# Editing a nanobody against a Flustrina SH3 domain-binding glutamic acid-rich-like protein

The starting design is a nanobody that sets all three binding loops against its target, the SH3 domain-binding glutamic acid-rich-like protein of Flustrina.

Target: MGIRIFITSVSANSAVKKCQQLIVDVLTAKSIPFELVDISAPENEELKMFMREKAKPKEGQVNPMPPQIFSDDEYLGDYQAFDEAVEDNCLDVFLQLASATKTSEATVTLGVSF

Starting nanobody: QVQLVESGGGSVQAGGSLRLSCAASGNILYIFIMGWFRQGPGKEREGVASIIRNSGSTYYTDSVKGRFTISQDNAKNTIYLQMNSLKPEDTAMYFCAGGRLFLDGPLDESDYDYWGRGTQVTVSS

The predicted pose of the binder on its target:
């Protein structure tokens, strides 16, 4: 239970690779625990299909591409959404984490909306 | 500032077993993949097995699947390679390696920034 980052270990797209590393680096620097899910690993075929069902593909793409960010089974967003949350200093809200400045109650609707 | 130290190499007869260890120390906070590579006589270095520390996902080259097992003890910052049913073709210098996250592949040496000195494994027929 917690933050899951869906990644790929095989990609010709250097932007995908860079974005994956940047997410991991930020979460590590902020001491936010997370799990990596490699969709190209054979044991993760069901999780790959789950990601494709729940995540939103970018314009012009048939399937969503890694990285994709989840809290358990809830889709939070892609790299752009993550980066905007960092820029706006609201990463903890974006990730649906409890904080000293946030109530623990009734956050489900806020986490989905923005 | 990252140091990787291998141990457990040696000589065994074909069919035997060895267990390699690699202890990581220094500034390892950003090391998310660790693995084993090997270089046999007259051959290029090749990936053998690797592991993602945050999820435990493991990867193996085809020639060792079912015989070798990579594992980790994150409390000790150590990975292991259990090598069973050893064959003469497994004879090689085995290197421990660490990297931030794979860009080209979990067994592609270009994704590994830190390397140990290696430990020799020799399998007699």
């Amino acid at each position: 239970m917690g933050i899951r980052i869906f990644i790929t270990s095989v990609s010709a797209n250097s932007a995908v690779k860079k974005c994956q590393q940047l997410i991991v680096d930020v979460l590590t620097a902020k001491s936010i625990p997370f799990e990596l899910v490699d969709i190209s690993a054979p044991e993760n075929e069901e999780l790959k299909m789950f990601m494709r069902e729940k995540a939103k593909p970018k314009e012009g793409q048939v399937n969503p591409m890694p990285p994709q960010i989840f809290s358990d089974d809830e889709y939070l967003g892609d790299y752009q959404a993550f980066d905007e949350a960092v820029e706006d200093n609201c990463l903890d809200v974006f990730l649906q984490l409890a904080s000293a400045t946030k109530t623990s109650e009734a956050t489900v609707t806020l986490g989905v909306s923005f | 500032q990252v140091q990787l130290v291998e141990s457990g190499g040696g000589s065994v007869q074909a069919g035997g077993s060895l267990r390699l260890s690699c202890a990581a120390s220094g500034n390892i906070l950003y090391i998310f993949i660790m693995g084993w590579f090997r270089q046999g006589p007259g051959k290029e270095r090749e990936g053998v097995a690797s592991i993602i520390r945050n999820s435990g996902s493991t990867y193996y080259t085809d020639s060792v699947k079912g015989r070798f097992t990579i594992s980790q003890d994150n409390a000790k910052n150590t990975i292991y390679l259990q090598m069973n049913s050893l064959k003469p073709e497994d004879t090689a210098m085995y290197f421990c390696a660490g990297g931030r996250l794979f860009l080209d592949g979990p067994l592609d040496e270009s994704d590994y920034d830190y390397w140990g000195r290696g430990t020799q494994v020799t399998v007699s027929s």

CDR1 rests on the target's helical Val24 and Thr28 and nearby Phe34. CDR2 follows the target strand bearing Leu36 and Asp38, while CDR3 reaches from target Ile7 and Ser9 to the helical stretch between Lys17 and Asp25. Numbering is sequential along each chain, without an antibody scheme, and all edits are to the binder. The structures and binding effects here come from computation rather than measurement.

## 1. Leu103Asp

What does Leu103Asp, adding an acid to CDR3, do? The candidate is predicted to bind much more weakly. Leucine lies against target Lys17 and hydrogen-bonds to it through the backbone. Aspartate might seem a natural partner for lysine, yet no reliable binding arrangement emerges.

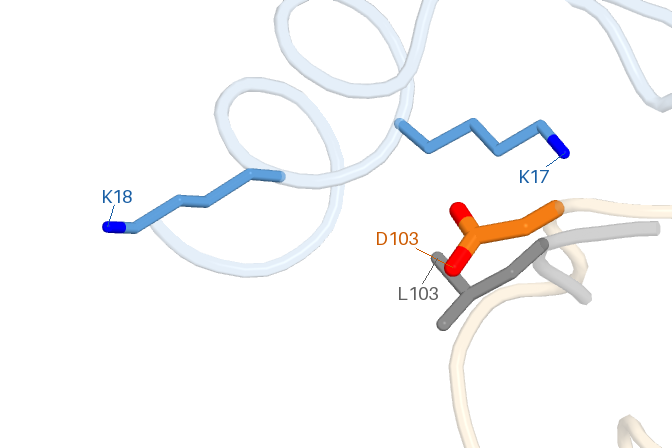
Leu103Asp overlaid on the incumbent's pose, with the old side chain gray, the new one orange and target Lys17 and Lys18 blue. In every panel, a dashed line is a polar contact in that particular model; the text counts only contacts that most of the models share.

## 2. Leu103Trp

How about the larger, aromatic Leu103Trp? The predicted effect is strongly negative. The binder cannot be placed with confidence, perhaps because the rigid rings fit poorly where leucine meets target Lys17.

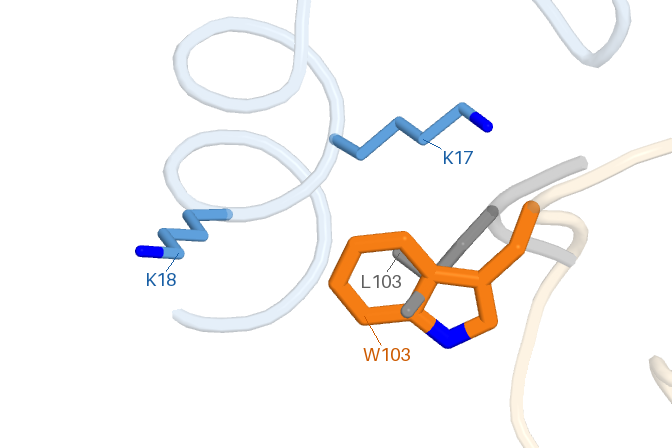
Leu103Trp beside target Lys17 and Lys18.

## 3. Leu101Val

What happens when Leu101Val shortens a CDR3 side chain? Predicted binding is far weaker. Leucine nestles among target Ile7, Gln20 and Gln21, between strand and helix. Valine leaves the pose uncertain and may be too short to span that space.

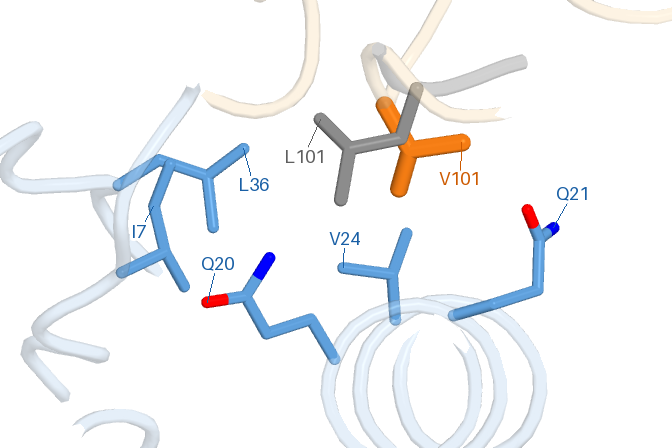
Leu101Val among target Ile7, Gln20 and Gln21.

## 4. Leu101Ile

And if Leu101Ile preserves the size? This candidate is also predicted to bind much more weakly, with no dependable pose. Isoleucine and valine both branch next to the backbone, suggesting that shape matters beside target Ile7.

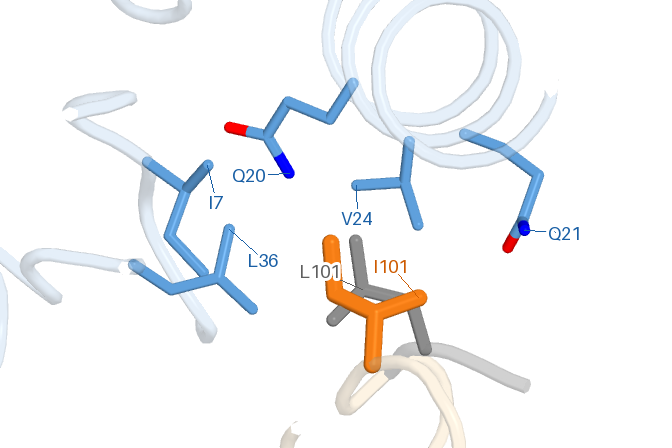
Leu101Ile among target Ile7, Gln20 and Gln21.

## 5. Leu29Ile, Leu103Asp and Asp104Asn

What comes of joining Leu29Ile in CDR1 with Leu103Asp and Asp104Asn in CDR3? The candidate is predicted to bind more tightly and becomes the incumbent, the base for further edits.

The contacts do not explain why. Binder Ile29 still meets target Thr28, Asp103 keeps only its backbone hydrogen bond to target Lys17, and Asn104 gives up a salt bridge to that lysine. Binder Leu101 also loses target Ile7. Asn104 may accommodate Asp103 by avoiding adjacent negative charges, but its role is not isolated.

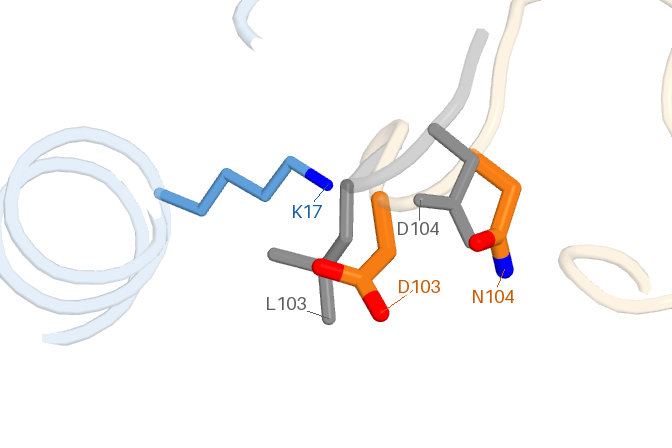
Leu103Asp and Asp104Asn near target Lys17.

## 6. Pro106Met

How does CDR3 respond to Pro106Met? The predicted effect is large and negative. Proline only grazes target Ser9 in the incumbent, yet methionine leaves no trustworthy pose. Proline's ring may be holding the loop in shape.

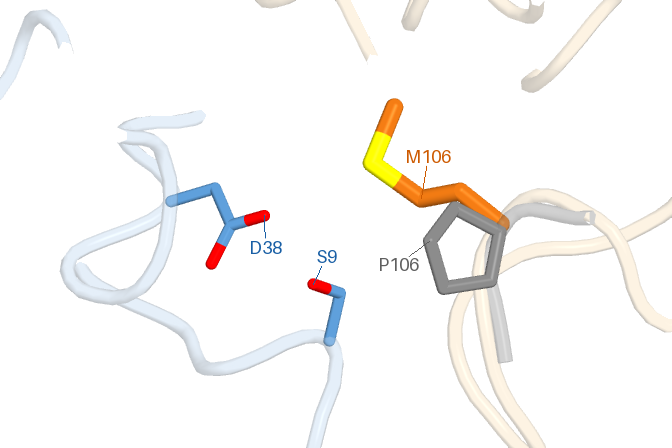
Pro106Met overlaid on the incumbent's pose near target Ser9 and Asp38.

## 7. Phe102Leu

What if Phe102Leu removes an aromatic ring from CDR3? Much weaker binding is predicted. Phenylalanine rests against target Ser9, whereas the leucine candidate has no clear placement. A broad, flat face may cover this target loop better.

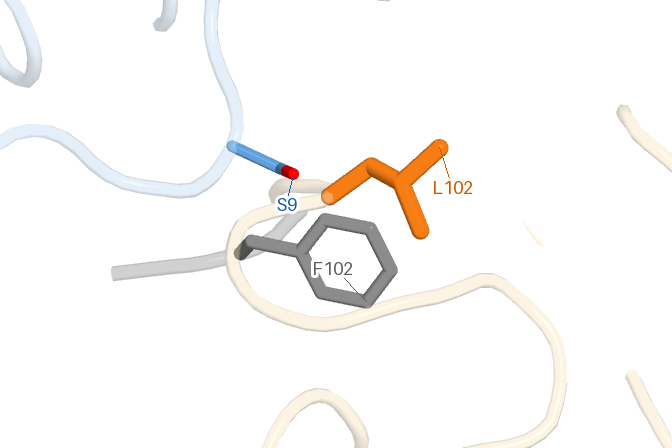
Phe102Leu beside target Ser9.

## 8. Pro106Val

Does Pro106Val, closer to proline in size, behave differently from methionine? It too is predicted to bind far more weakly. The light touch on target Ser9 gives way to an uncertain pose, again suggesting that backbone restraint matters.

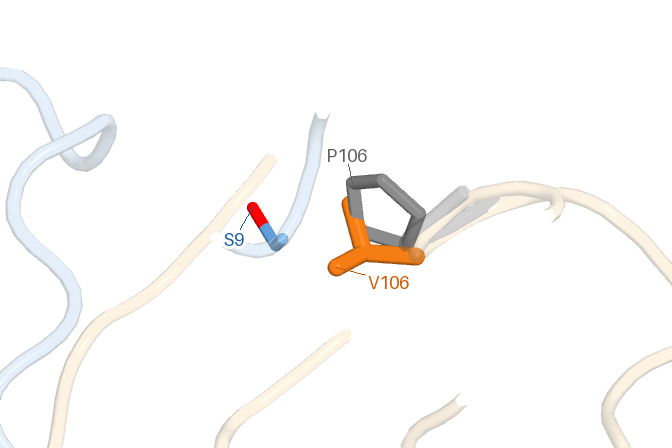
Pro106Val overlaid on the incumbent's pose near target Ser9.

## 9. Ile28Thr, Ser55Gly and Glu109Pro

What follows from Ile28Thr, Ser55Gly and Glu109Pro, one edit per loop? The predicted effect is positive, and all three carry forward.

Binder positions 28 and 109 have no lasting target contact before or after. Gly55 loses serine's hydrogen bond to the target Leu36 backbone and merely brushes that residue and Glu35. However, binder Asn54 gains a backbone-to-backbone hydrogen bond with Leu36, and binder Leu101 regains target Ile7. Glycine's flexibility may let CDR2 settle along the strand, though credit cannot be divided.

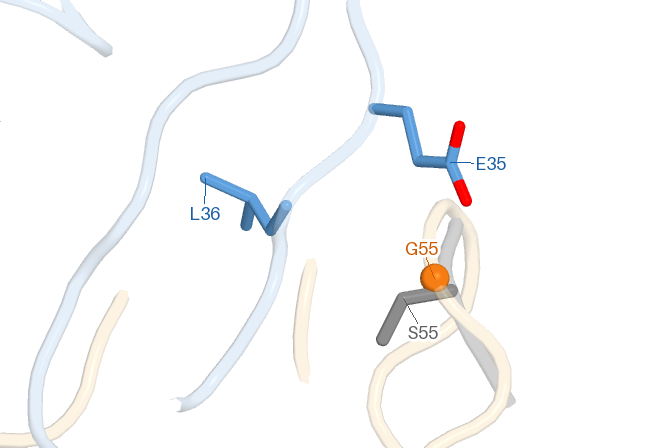
Ser55Gly beside target Glu35 and Leu36.

## 10. Ser57Arg

How does a positive charge in CDR2, Ser57Arg, fare? The candidate is predicted to bind much more weakly. Serine hydrogen-bonds to target Glu43 and Asn44. Arginine yields no convincing pose despite the nearby acid, possibly because it is too long.

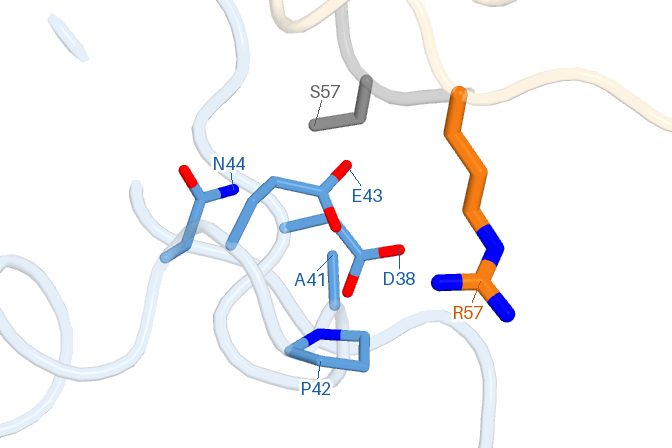
Ser57Arg near target Asp38, Glu43 and Asn44.

## 11. Gly55Pro, Leu101Tyr and Gly105Arg

What about Gly55Pro in CDR2 with Leu101Tyr and Gly105Arg in CDR3? Their predicted effect is strongly negative, and the pose is unresolved. In the incumbent, Gly55 skims target Glu35 and Leu36, Gly105 skims target Ser9, and Leu101 sits between strand and helix. Added stiffness or bulk could disturb any of these sites.

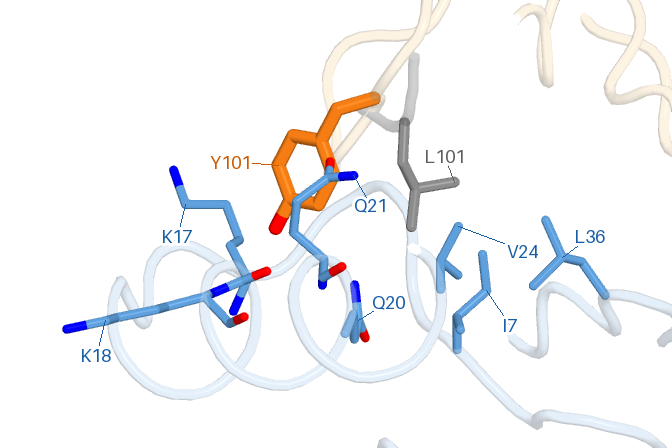
Leu101Tyr overlaid on the incumbent's pose among target Ile7, Gln20 and Gln21.

## 12. Ile52Leu

Does moving a branch in CDR2 with Ile52Leu matter? The candidate is predicted to bind more tightly and takes over as incumbent. Both side chains touch target Leu36, but binder Asn54 now leans on target Phe34, and binder Pro106 on target Ser9. Leucine may seat the neighbouring loops better.

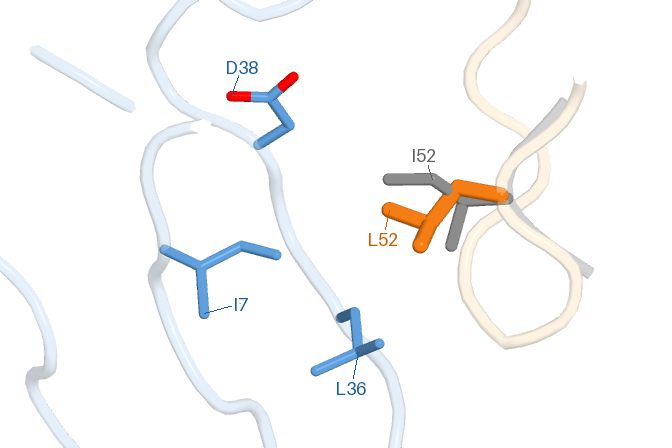
Ile52Leu near target Ile7, Leu36 and Asp38.

## 13. Tyr30Asn, Phe32Ile and Tyr59Phe

What if Tyr30Asn and Phe32Ile in CDR1 accompany Tyr59Phe in CDR2? Far weaker binding is predicted.

Binder Asn30 scarcely reaches target Thr28, and Ile32 keeps target Val24 but loses Thr28 and Phe34. Lacking a hydroxyl, binder Phe59 loses the hydrogen bond to target Asp38 and meets Ser9 instead. Binder Ser57 also releases target Glu43. Any of these losses could contribute.

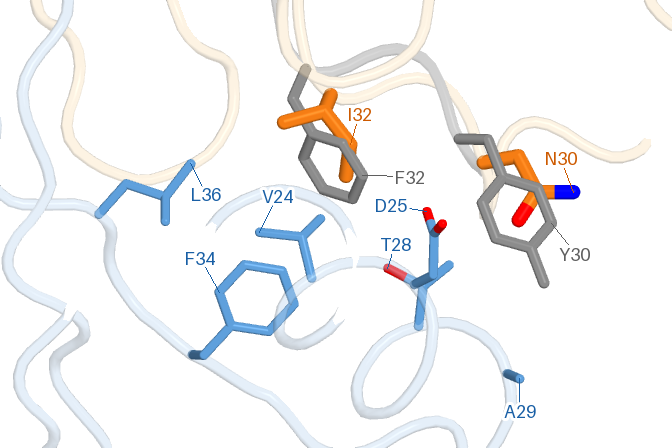
Phe32Ile and Tyr30Asn near target Val24, Thr28 and Phe34.

## 14. Phe32Tyr

What does one added hydroxyl, Phe32Tyr, do in CDR1? The predicted effect is positive, making this the incumbent. The ring retains its contacts with target Val24, Thr28 and Phe34, while tyrosine adds hydrogen bonds to target Asp25, Thr28 and the Val24 backbone. It appears to suit a greasy patch with a polar rim.

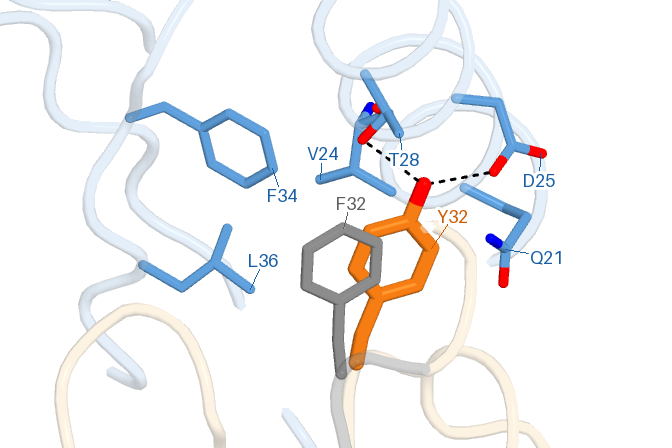
Phe32Tyr among target Val24, Asp25, Thr28 and Phe34.

## 15. Ser57Lys

Where does Ser57Lys, with a slimmer side chain than arginine, lead? It is predicted to bind much more weakly. Lysine trades serine's hydrogen bond to target Asn44 for a salt bridge with Glu43. Binder Tyr59 gains contact with target Asp38, while binder Phe102 loses target Thr8. A long side chain may shift the binder at a cost the salt bridge cannot repay.

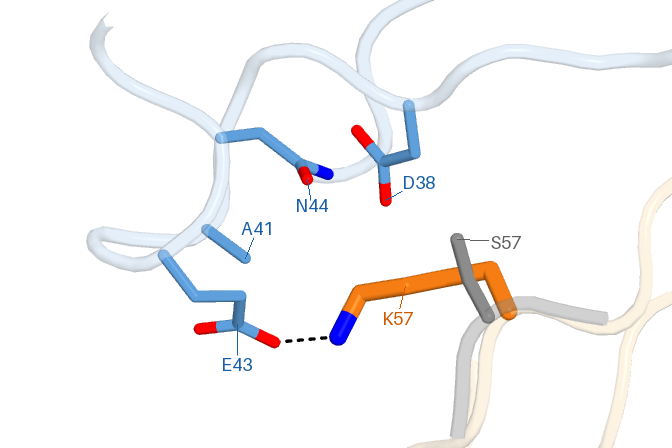
Ser57Lys near target Glu43 and Asn44.

## 16. Tyr30Lys

How does lysine fare in CDR1, as Tyr30Lys? The candidate is predicted to bind more weakly. Tyrosine covers target Asp25 and Thr28, whereas lysine only grazes Asp25. Binder Tyr59 gains contact with target Asp38, apparently too little to offset the lost ring.

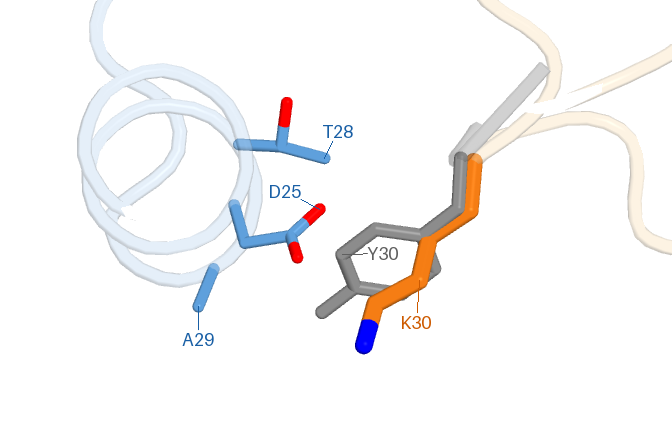
Tyr30Lys beside target Asp25, Thr28 and Ala29.

## 17. Tyr32Phe, Gly55Leu and Ser57Asp

What results from Tyr32Phe in CDR1 with Gly55Leu and Ser57Asp in CDR2? The predicted effect is strongly negative, with no reliable placement. The edits remove the hydroxyl that bonds to the target helix, add bulk beside target Glu35 and Leu36, and replace the partner of target Asn44 with an acid. Their separate costs are unknown.

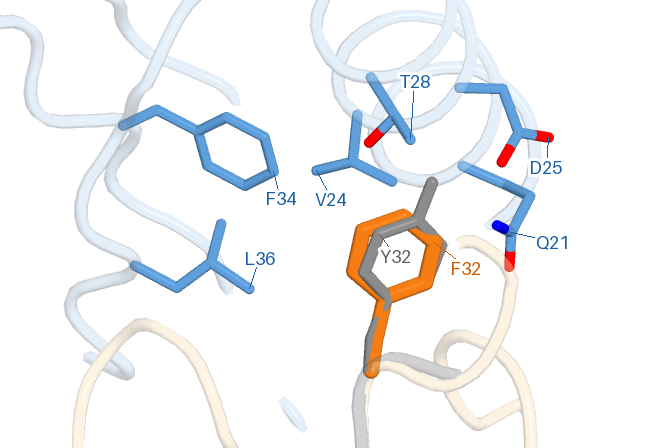
Tyr32Phe overlaid on the incumbent's pose near target Val24, Asp25 and Thr28.

## What the target wants

The best design is candidate 14, predicted to bind far more tightly than the start, with a confidently modelled interface. It carries Ile28Thr, Leu29Ile, Phe32Tyr, Ile52Leu, Ser55Gly, Leu103Asp, Asp104Asn and Glu109Pro.

Final nanobody: QVQLVESGGGSVQAGGSLRLSCAASGNTIYIYIMGWFRQGPGKEREGVASILRNGGSTYYTDSVKGRFTISQDNAKNTIYLQMNSLKPEDTAMYFCAGGRLFDNGPLDPSDYDYWGRGTQVTVSS

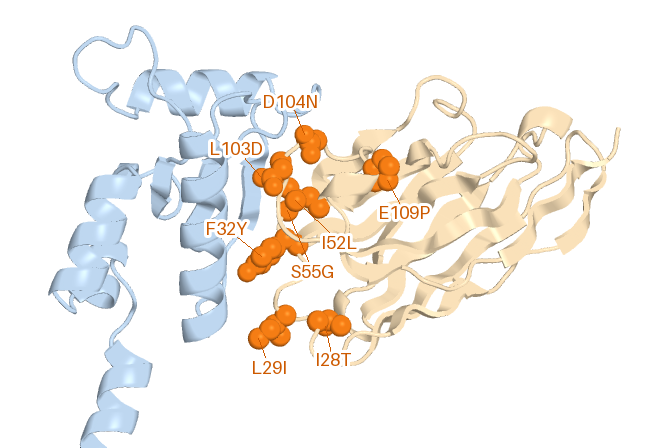
The final complex, with the target pale blue, the binder pale orange and side chains that differ from the start as orange spheres.

Against the target helix, the predictions favor aromatic rings at binder positions 30 and 32, with a hydroxyl at 32, and leucine's particular shape at 101. Along the target strand, they favor binder Leu52 for nonpolar contact and Asn54 and Tyr59 for hydrogen bonds. Facing the target loops, they favor the binder's small, polar Ser57, flat Phe102 and rigid Pro106. Binder Asp103 holds target Lys17 through a backbone hydrogen bond, but is favored only with its companion edits.

The predictions argue against branching next to the backbone at 101, tryptophan at 103 and long, positive side chains at 57. On this surface, matching a nearby charge appears less useful than fitting the available space.